# Designing a minibinder for a Parcubacteria bAvd-like protein

The target is a bAvd-like domain-containing protein from the unclassified Parcubacteria group.

Target sequence: MTPPDKTPSVILKIRLLHKELYTIGHKLSKRDKLGIHASVEKCCLELFSMVIAAAFTHRQDKNKIVLLKTARVRCEMLANLMRTEHELGIIAEETYLHISSQMVGIGKDLNGWITYQTQKKS

Starting binder: DRYDQVKDLANSDTWQDYDKQYGGDDYKKAKKKMEKLMSMNKEELEKAAEKTRKEMSKVSNPASFFGLALVAAAIMILLFDFDD

A model of the two together, with the target as the first chain:
């Protein structure tokens, strides 16, 4: 019924995304790494931390949905930042499409988790 | 680097805003505990994670909850790096 206590699959997806974004950062100019890409990594870390915290939270705790909804907003913010990096020519189209695909998957997982969390009373 | 990730998390405006929104000053206490976590070995972190999970189940105060939630997130980030 609830996700596994230890490591829900969406946490692993976000961990992988975070490592990939960090690797991308190493390939960027100093200006971009310390500028917009720093915002990308910060946003991803916040997303990661909110989802981890939600996994630690009992299903019946009202604060769990707050964490999950905040995470969903961070996922959308990250998508917008990645679009901006692509539009500015900071990352190649292939890199952007790959990251975008991962973010779509994470977003779908979060939507499903939020839906599950809101249906538990039925 | 796991230490950089925890330091960045400790300075997160999002987490700090949750603490302030609910009228607590527990964010400073959570931030200090996160600094101590960075010196812990894997076994100590696993113990801290279980203790934090139990404490989160007992808390009725939202400000105390989000402080514990932040600590829980930091612990798991550190534990993931031991598996790398």
């Amino acid at each position: 019924m609830t996700p596994p206590d230890k490591t829900p699959s969406v946490i692993l997806k976000i961990r992988l995304l975070h490592k990939e974004l960090y690797t991308i950062g190493h390939k960027l100019s100093k200006r971009d790494k310390l500028g917009i890409h720093a915002s990308v990594e910060k946003c991803c870390l916040e997303l990661f931390s909110m989802v981890i915290a939600a996994a630690f939270t009992h299903r019946q705790d009202k604060n769990k949905i707050v964490l999950l909804k905040t995470a969903r907003v961070r996922c959308e913010m990250l998508a917008n930042l990645m679009r901006t990096e692509h539009e500015l020519g900071i990352i190649a189209e292939e890199t952007y499409l790959h990251i975008s695909s991962q973010m779509v998957g994470i977003g779908k997982d979060l939507n499903g988790w939020i839906t599950y969390q809101t249906q538990k009373k039925s | 680097d796991r230490y950089d990730q925890v330091k960045d998390l400790a300075n997160s405006d999002t987490w700090q805003d949750y603490d302030k929104q609910y009228g607590g000053d527990d964010y400073k206490k959570a931030k200090k505990k996160m600094e101590k976590l960075m010196s812990m070995n894997k076994e100590e972190l696993e113990k801290a994670a279980e203790k934090t999970r139990k404490e989160m189940s007992k808390v009725s105060n939202p400000a105390s909850f989000f402080g514990l939630a932040l600590v829980a997130a930091a612990i798991m980030i550190l534990l993931f790096d031991f598996d790398d």

All structures and binding effects described here are predicted by computer, and none has been measured in the laboratory.

## The faces of binder helices 2 and 5

Problem: The binder's Y18, in helix 2, packs against target M50 and V66 and hydrogen-bonds to T70. Its F65 and F66, in helix 5, share target N63 and L67. What do Y18Q, F65K and F66K do together?

Solution: Predicted binding is much weaker than for the starting design, with no reliable placement on the target. Replacing aromatic rings with polar and charged groups probably leaves this largely nonpolar patch poorly covered.

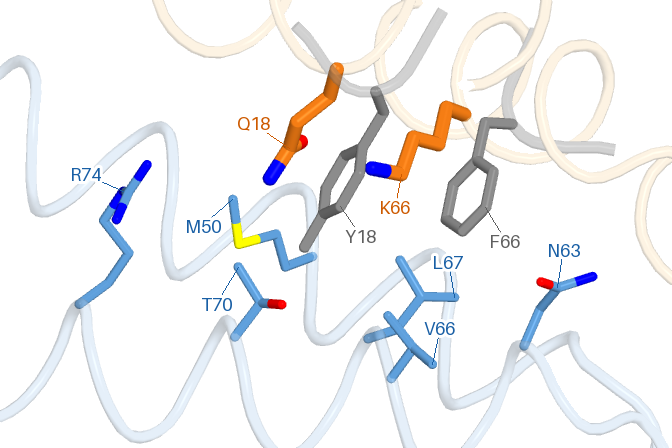
Y18Q and F66K near target M50, V66, L67 and T70, with old side chains gray, new ones orange and target residues blue. These views use one predicted model apiece and draw its polar contacts as dashes; only those that persist from model to model count as bonds in the text.

Problem: Binder P62 grazes target N63. F80 packs against target I11, R15 and F48, while D84 forms salt bridges with target R15 and K19. How does a candidate with P62T, F80L and D84T compare?

Solution: Predicted binding is essentially unchanged, and the starting design stays. Both threonines make only glancing contact. L80 retains the packing on target R15 and F48 and the backbone hydrogen bond to R15, suggesting that leucine suffices and the salt bridges are dispensable.

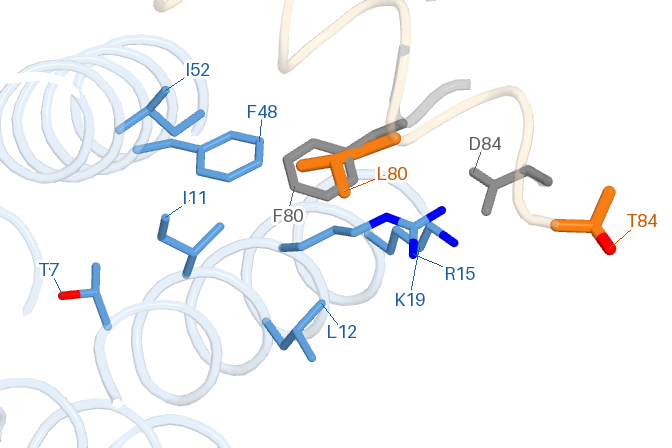
F80L and D84T beside target I11, R15, K19 and F48.

Problem: Binder S12, in a loop, hydrogen-bonds to target E46, A69 brushes target A53, and F80 lies against target F48. What follows from S12Y, A69G and F80D?

Solution: The predicted effect is strongly negative, and the complex becomes uncertain. Aspartate is a poor match for nonpolar neighbors, but crowding by tyrosine or a helix loosened by glycine could also contribute.

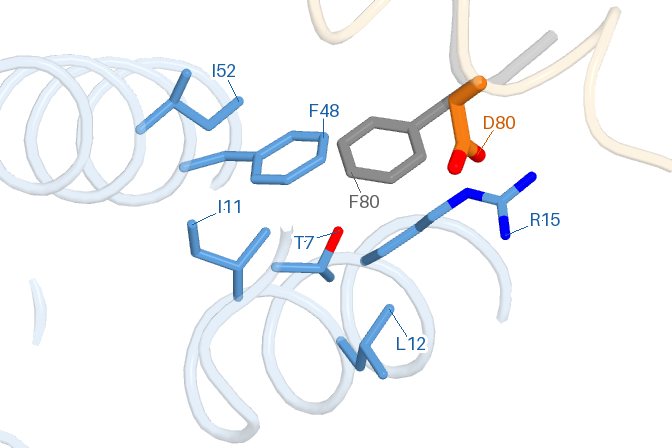
F80D among target I11, L12, R15 and F48.

## Binder helix 4 and its neighbors

Problem: Binder T52, in helix 4, has no lasting contact with the target. What does T52V do?

Solution: Predicted binding is improved, making this the best design so far, and V52 is carried forward. Valine makes no lasting contact either, so the contacts do not explain the gain. Swapping a hydroxyl for a methyl may help the binder's own packing.

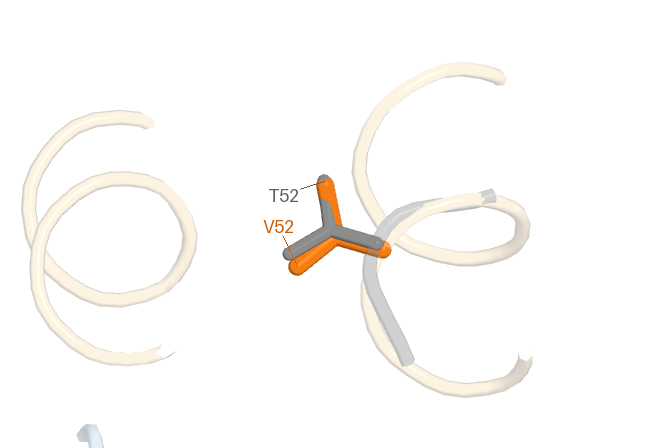
T52V, with no target residue near enough to draw.

Problem: In binder helix 5, A73 sits against target S49 and I52, F80 covers target I11 and F48, and D81 stays clear of the target. What happens with A73D, F80A and D81E?

Solution: Predicted binding is far weaker than for the best design so far. The binder docks differently, with D73 forming a salt bridge to target R15 and neither A80 nor E81 making steady contact. The new charge pair probably cannot repay the lost nonpolar fit.

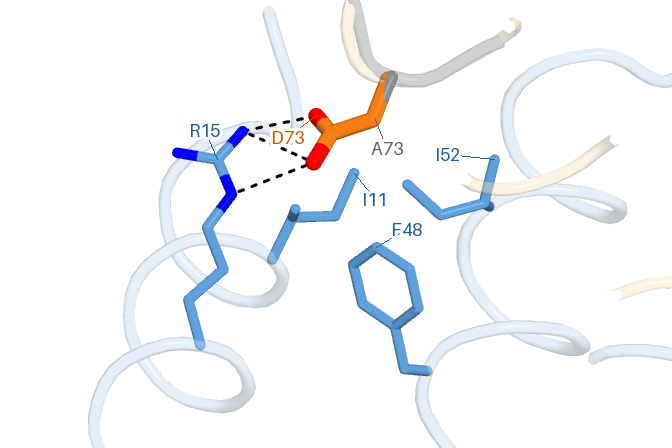
A73D with target I11, R15, F48 and I52.

Problem: Binder L9 rests on target S49, A49 on target F56, and F80 on target I11, R15 and F48. How do L9M, A49L and F80Y fare?

Solution: Predicted binding is greatly reduced, and no dependable pose emerges. Each side chain becomes longer or bulkier, so crowding is plausible, though no single substitution can be blamed.

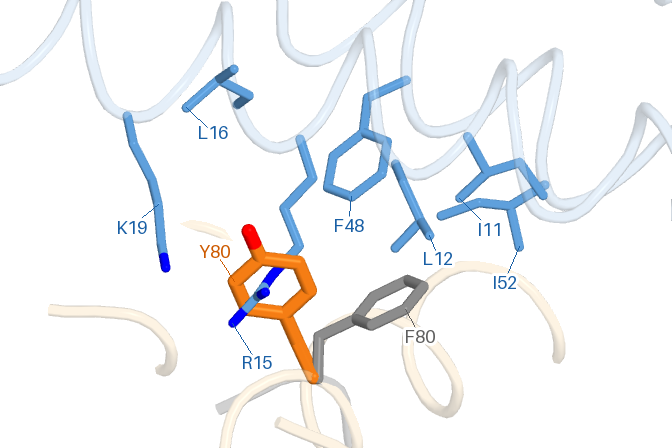
F80Y near target I11, L12, R15 and F48.

Problem: Binder A49 touches target F56, A69 skims target A53, and I77 packs against target F48. What is the effect of A49I, A69R and I77Q?

Solution: The predicted effect is strongly negative, leaving the binder's position unresolved. Arginine may not fit the space an alanine occupied, and glutamine is likely a poorer partner than isoleucine for the target's aromatic ring.

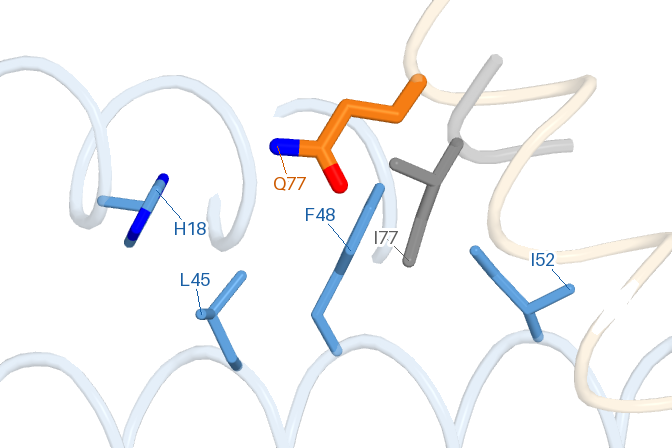
I77Q beside target H18, L45, F48 and I52.

## Around target S49, M50 and F56

Problem: Binder Y18 lies across target M50 and V66, with a hydrogen bond to T70. What does Y18G alone do?

Solution: Predicted binding is much weaker, and no trustworthy complex forms. This isolates position 18 as important. Glycine removes the cover over target M50 and probably also destabilizes binder helix 2.

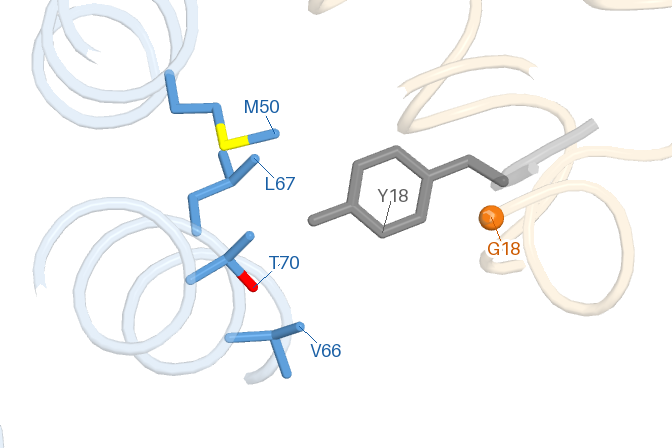
Y18G facing target M50, V66, L67 and T70.

Problem: Binder Q5 touches target H18, F66 packs against target N63, V66 and L67, and A72 meets target F56. How does a candidate with Q5D, F66D and A72I perform?

Solution: Predicted binding is sharply reduced, without a well-defined pose. Burying aspartate against the target's valine and leucine is a likely cost, and isoleucine may be too large at position 72.

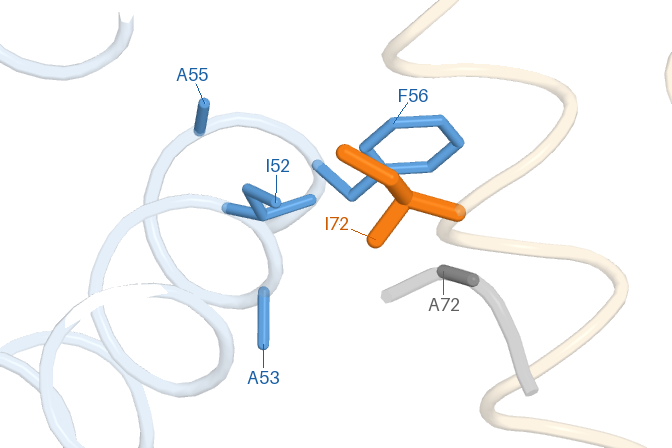
A72I near target I52, A53, A55 and F56.

Problem: Binder L9 contacts target S49, Y18 covers target M50, and F65 nestles among target T57, D61, N63 and L67. What comes of L9F, Y18L and F65E?

Solution: The predicted effect is strongly negative, and the docking is unreliable. Glutamate would place a negative charge near target D61, although reshaping positions 9 and 18 may matter as much.

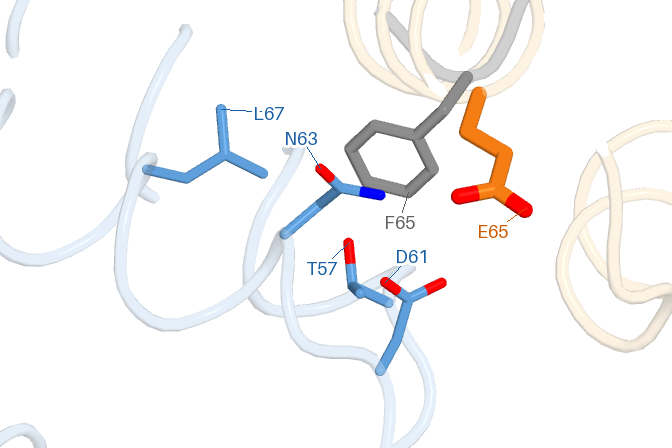
F65E among target T57, D61, N63 and L67.

Problem: Binder L9, in helix 1, packs against target S49. What does L9H do by itself?

Solution: Predicted binding is far weaker, with no convincing arrangement of the two proteins. Target L45 is also nearby, and the site probably prefers an aliphatic side chain to a flat, polar ring.

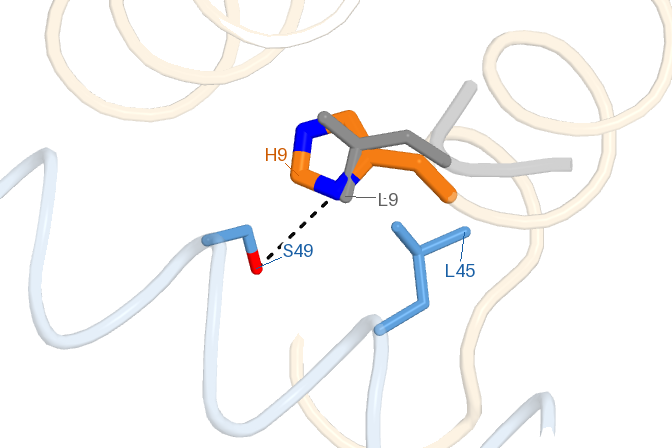
L9H next to target L45 and S49.

Problem: Binder W15 hydrogen-bonds to target S49 and packs against M50, A53 and L67. Binder Y18 and F66 both touch target V66. What results from W15F, Y18V and F66M?

Solution: Predicted binding is greatly reduced, and the pose is uncertain. The replacements are all hydrophobic, so that property alone seems insufficient. They fill less space, and phenylalanine lacks tryptophan's hydrogen-bond donor.

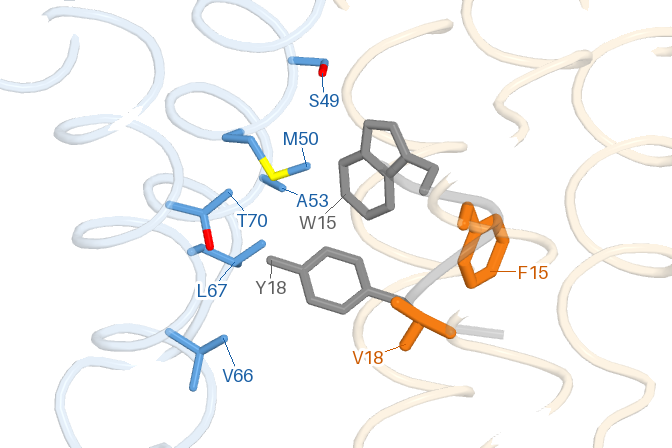
W15F and Y18V opposite target S49, M50, A53, V66 and L67.

## The edges of the interface

Problem: Binder R53 packs against target F56, I77 against target F48, and D84 forms a salt bridge with target R15. How do R53W, I77V and D84E compare?

Solution: Predicted binding is much weaker, and the binder finds no settled position. Glutamate preserves the charge, so tryptophan's bulk or valine's shorter reach seems the likelier cause.

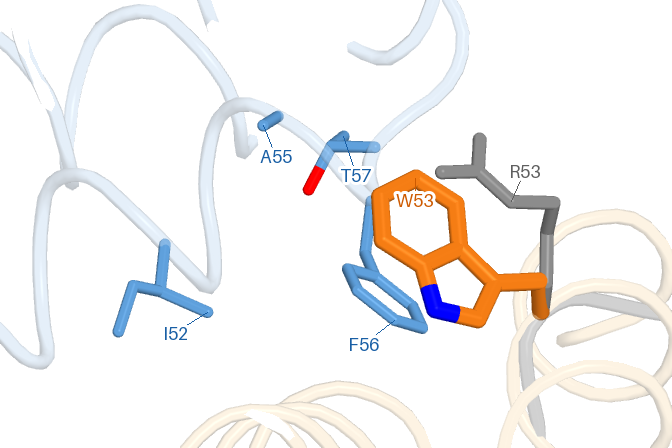
R53W beside target I52, A55, F56 and T57.

Problem: Binder T14 hydrogen-bonds to target E46 and R74 and touches M50. Binder Y18 also covers target M50, while F65 adjoins target D61 and L67. What do T14N, Y18R and F65E do?

Solution: The predicted effect is strongly negative, with no credible pose. Charges again replace aromatic rings, probably at the cost of nonpolar packing. The separate effect of T14N is unknown.

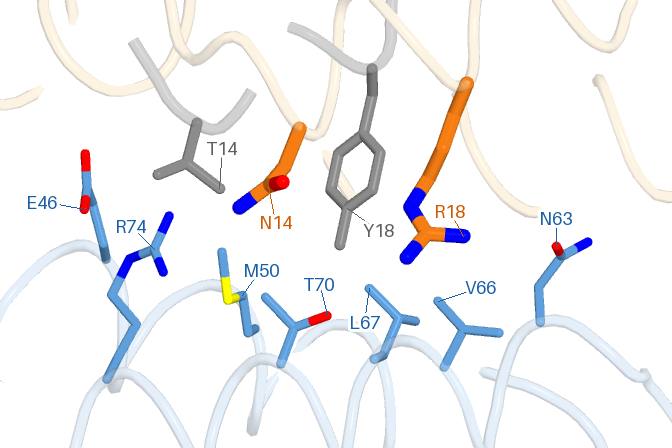
Y18R and T14N near target E46, M50, T70 and R74.

Problem: Binder D1 grazes target Y22, L9 meets target S49, and F65 packs against target T57, D61, N63 and L67. What follows from D1N, L9I and F65Y?

Solution: Predicted binding is about the same, so the best design so far is retained. N1 makes no steady contact, I9 packs against target L45 and S49, and Y65 hydrogen-bonds to target T57. Both interface positions keep their chemical character, and contacts gained and lost elsewhere may balance out.

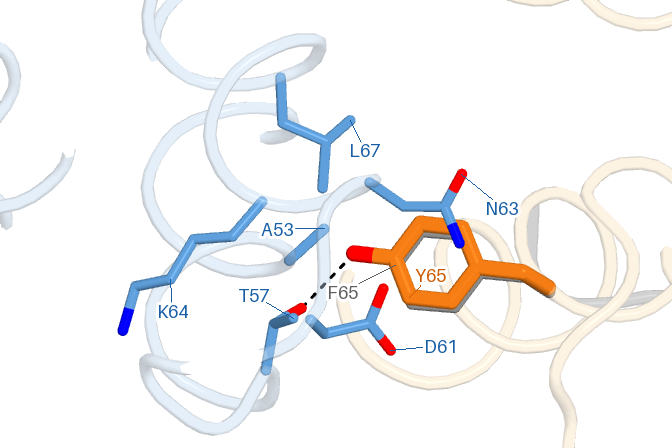
F65Y among target T57, D61, N63 and L67.

Problem: Binder F65 and F66 share target N63 and L67, and F80 lies on target I11 and F48. How does a candidate with F65Y, F66Y and F80D fare?

Solution: Predicted binding is far weaker, and the complex is poorly defined. Since F65Y is tolerated in the previous candidate, suspicion falls on the added hydroxyl at position 66 or the charge at position 80.

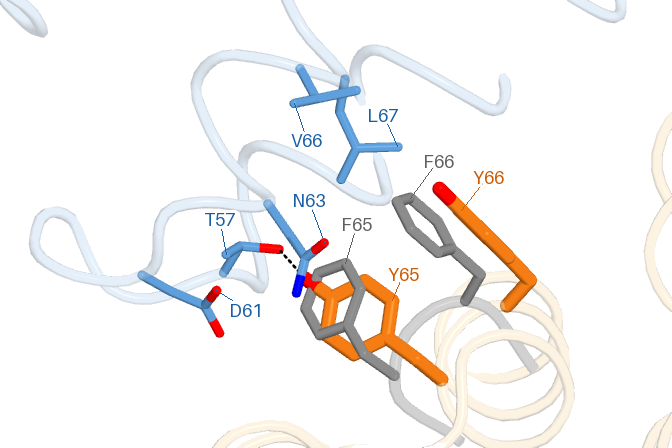
F65Y and F66Y near target T57, N63, V66 and L67.

Problem: Binder T14 hydrogen-bonds to target E46 and R74 and packs against M50. Binder I75 and D81 make no lasting target contact. What is the effect of T14L, I75V and D81G?

Solution: Predicted binding is much stronger, and all three substitutions pass into the best design so far. L14 packs against target E46, M50, T70 and R74, with a backbone hydrogen bond to E46. This broader nonpolar cover plausibly outweighs lost hydrogen bonds, including that from binder Y18 to target T70. V75 and G81 remain out of contact but could contribute indirectly.

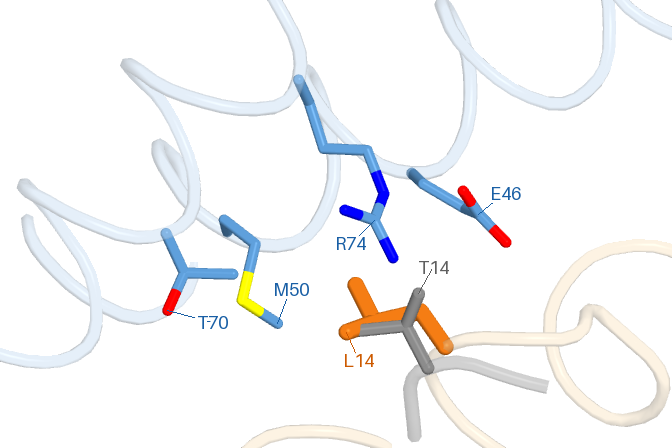
T14L among target E46, M50, T70 and R74.

Problem: Binder Q5 now touches target H18 and L45, M76 packs against target I52 and F56, and F80 contacts target I11, L12, R15 and F48. What do Q5M, M76G and F80L do?

Solution: Predicted binding is improved, and this candidate becomes the best design so far with all three substitutions kept. M5 additionally reaches target F48, L80 retains target R15 and F48, and G76 makes only slight contact. Binder M56 gains contact with target T57. Methionine's nonpolar reach may offset the packing lost, but the credit cannot be divided.

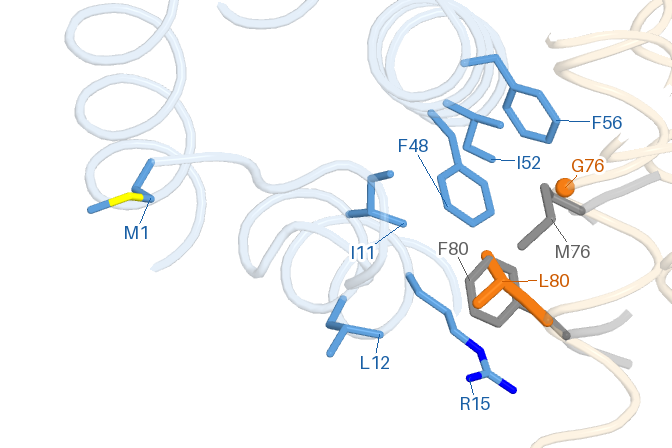
F80L and M76G near target R15, F48, I52 and F56.

Problem: Binder Q16, D17 and D19, in helix 2, have no steady contact with the target. What happens with Q16K, D17E and D19K?

Solution: Predicted binding is weaker, and the candidate is set aside. The new residues make no steady contact either, while binder L14 loses its packing on target T70. The altered charges may shift the helix, but the contacts leave the cause open.

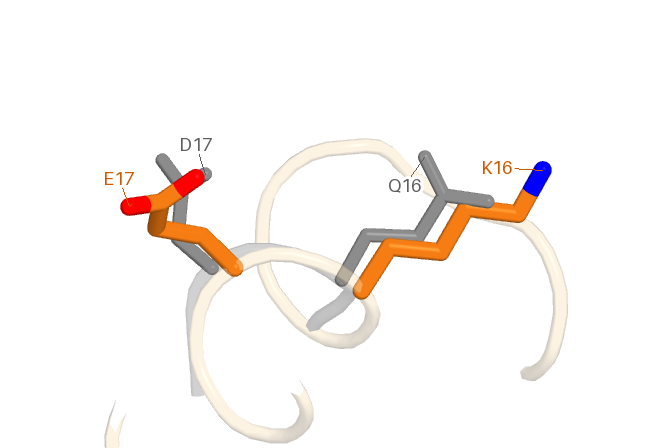
Q16K and D17E, with no target residue near enough to draw.

## What the target wants from a binder

The best design overall carries Q5M, T14L, T52V, I75V, M76G, F80L and D81G. Its modelled interface is well defined, and its predicted binding is much stronger than that of the starting design.

Final binder: DRYDMVKDLANSDLWQDYDKQYGGDDYKKAKKKMEKLMSMNKEELEKAAEKVRKEMSKVSNPASFFGLALVAAAVGILLLGFDD

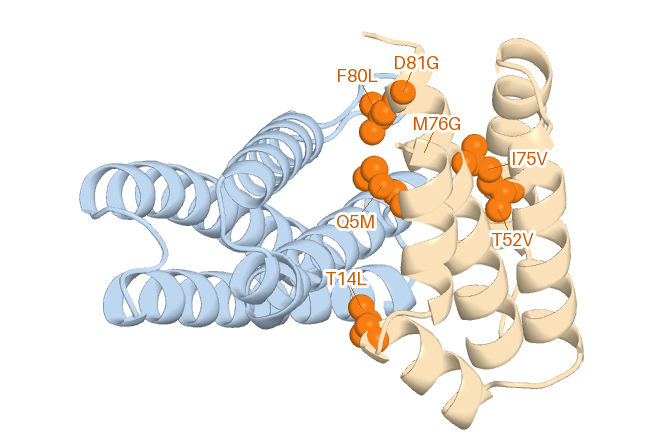
The whole final complex, with the target pale blue, the binder pale orange and side chains that differ from the start as orange spheres.

The predictions favor closely fitted nonpolar cover along the target's helices. Around target S49 and M50, they favor binder L14, W15 and Y18, with leucine or isoleucine at binder position 9. Single substitutions give the firmest evidence for positions 9 and 18. Hydrogen bonds from the binder's S12 and backbone to target E46, and from binder W15 to target S49, accompany this packing.

Target L67 is best served by phenylalanine or tyrosine at binder position 65 and phenylalanine at 66. Target F48 is covered by binder M5, I77 and L80. Target F56 is surrounded by binder A49, R53, M56, A72 and V52, which touches it in the final model. The salt bridges from binder D84 to target R15 and K19 appear optional.

The predictions disfavor histidine at binder position 9, glycine at 18, and combinations that put charges on the nonpolar face or enlarge the alanines at 49, 69, 72 and 73. Positions outside the interface also need care, since changing them can move predicted binding in either direction.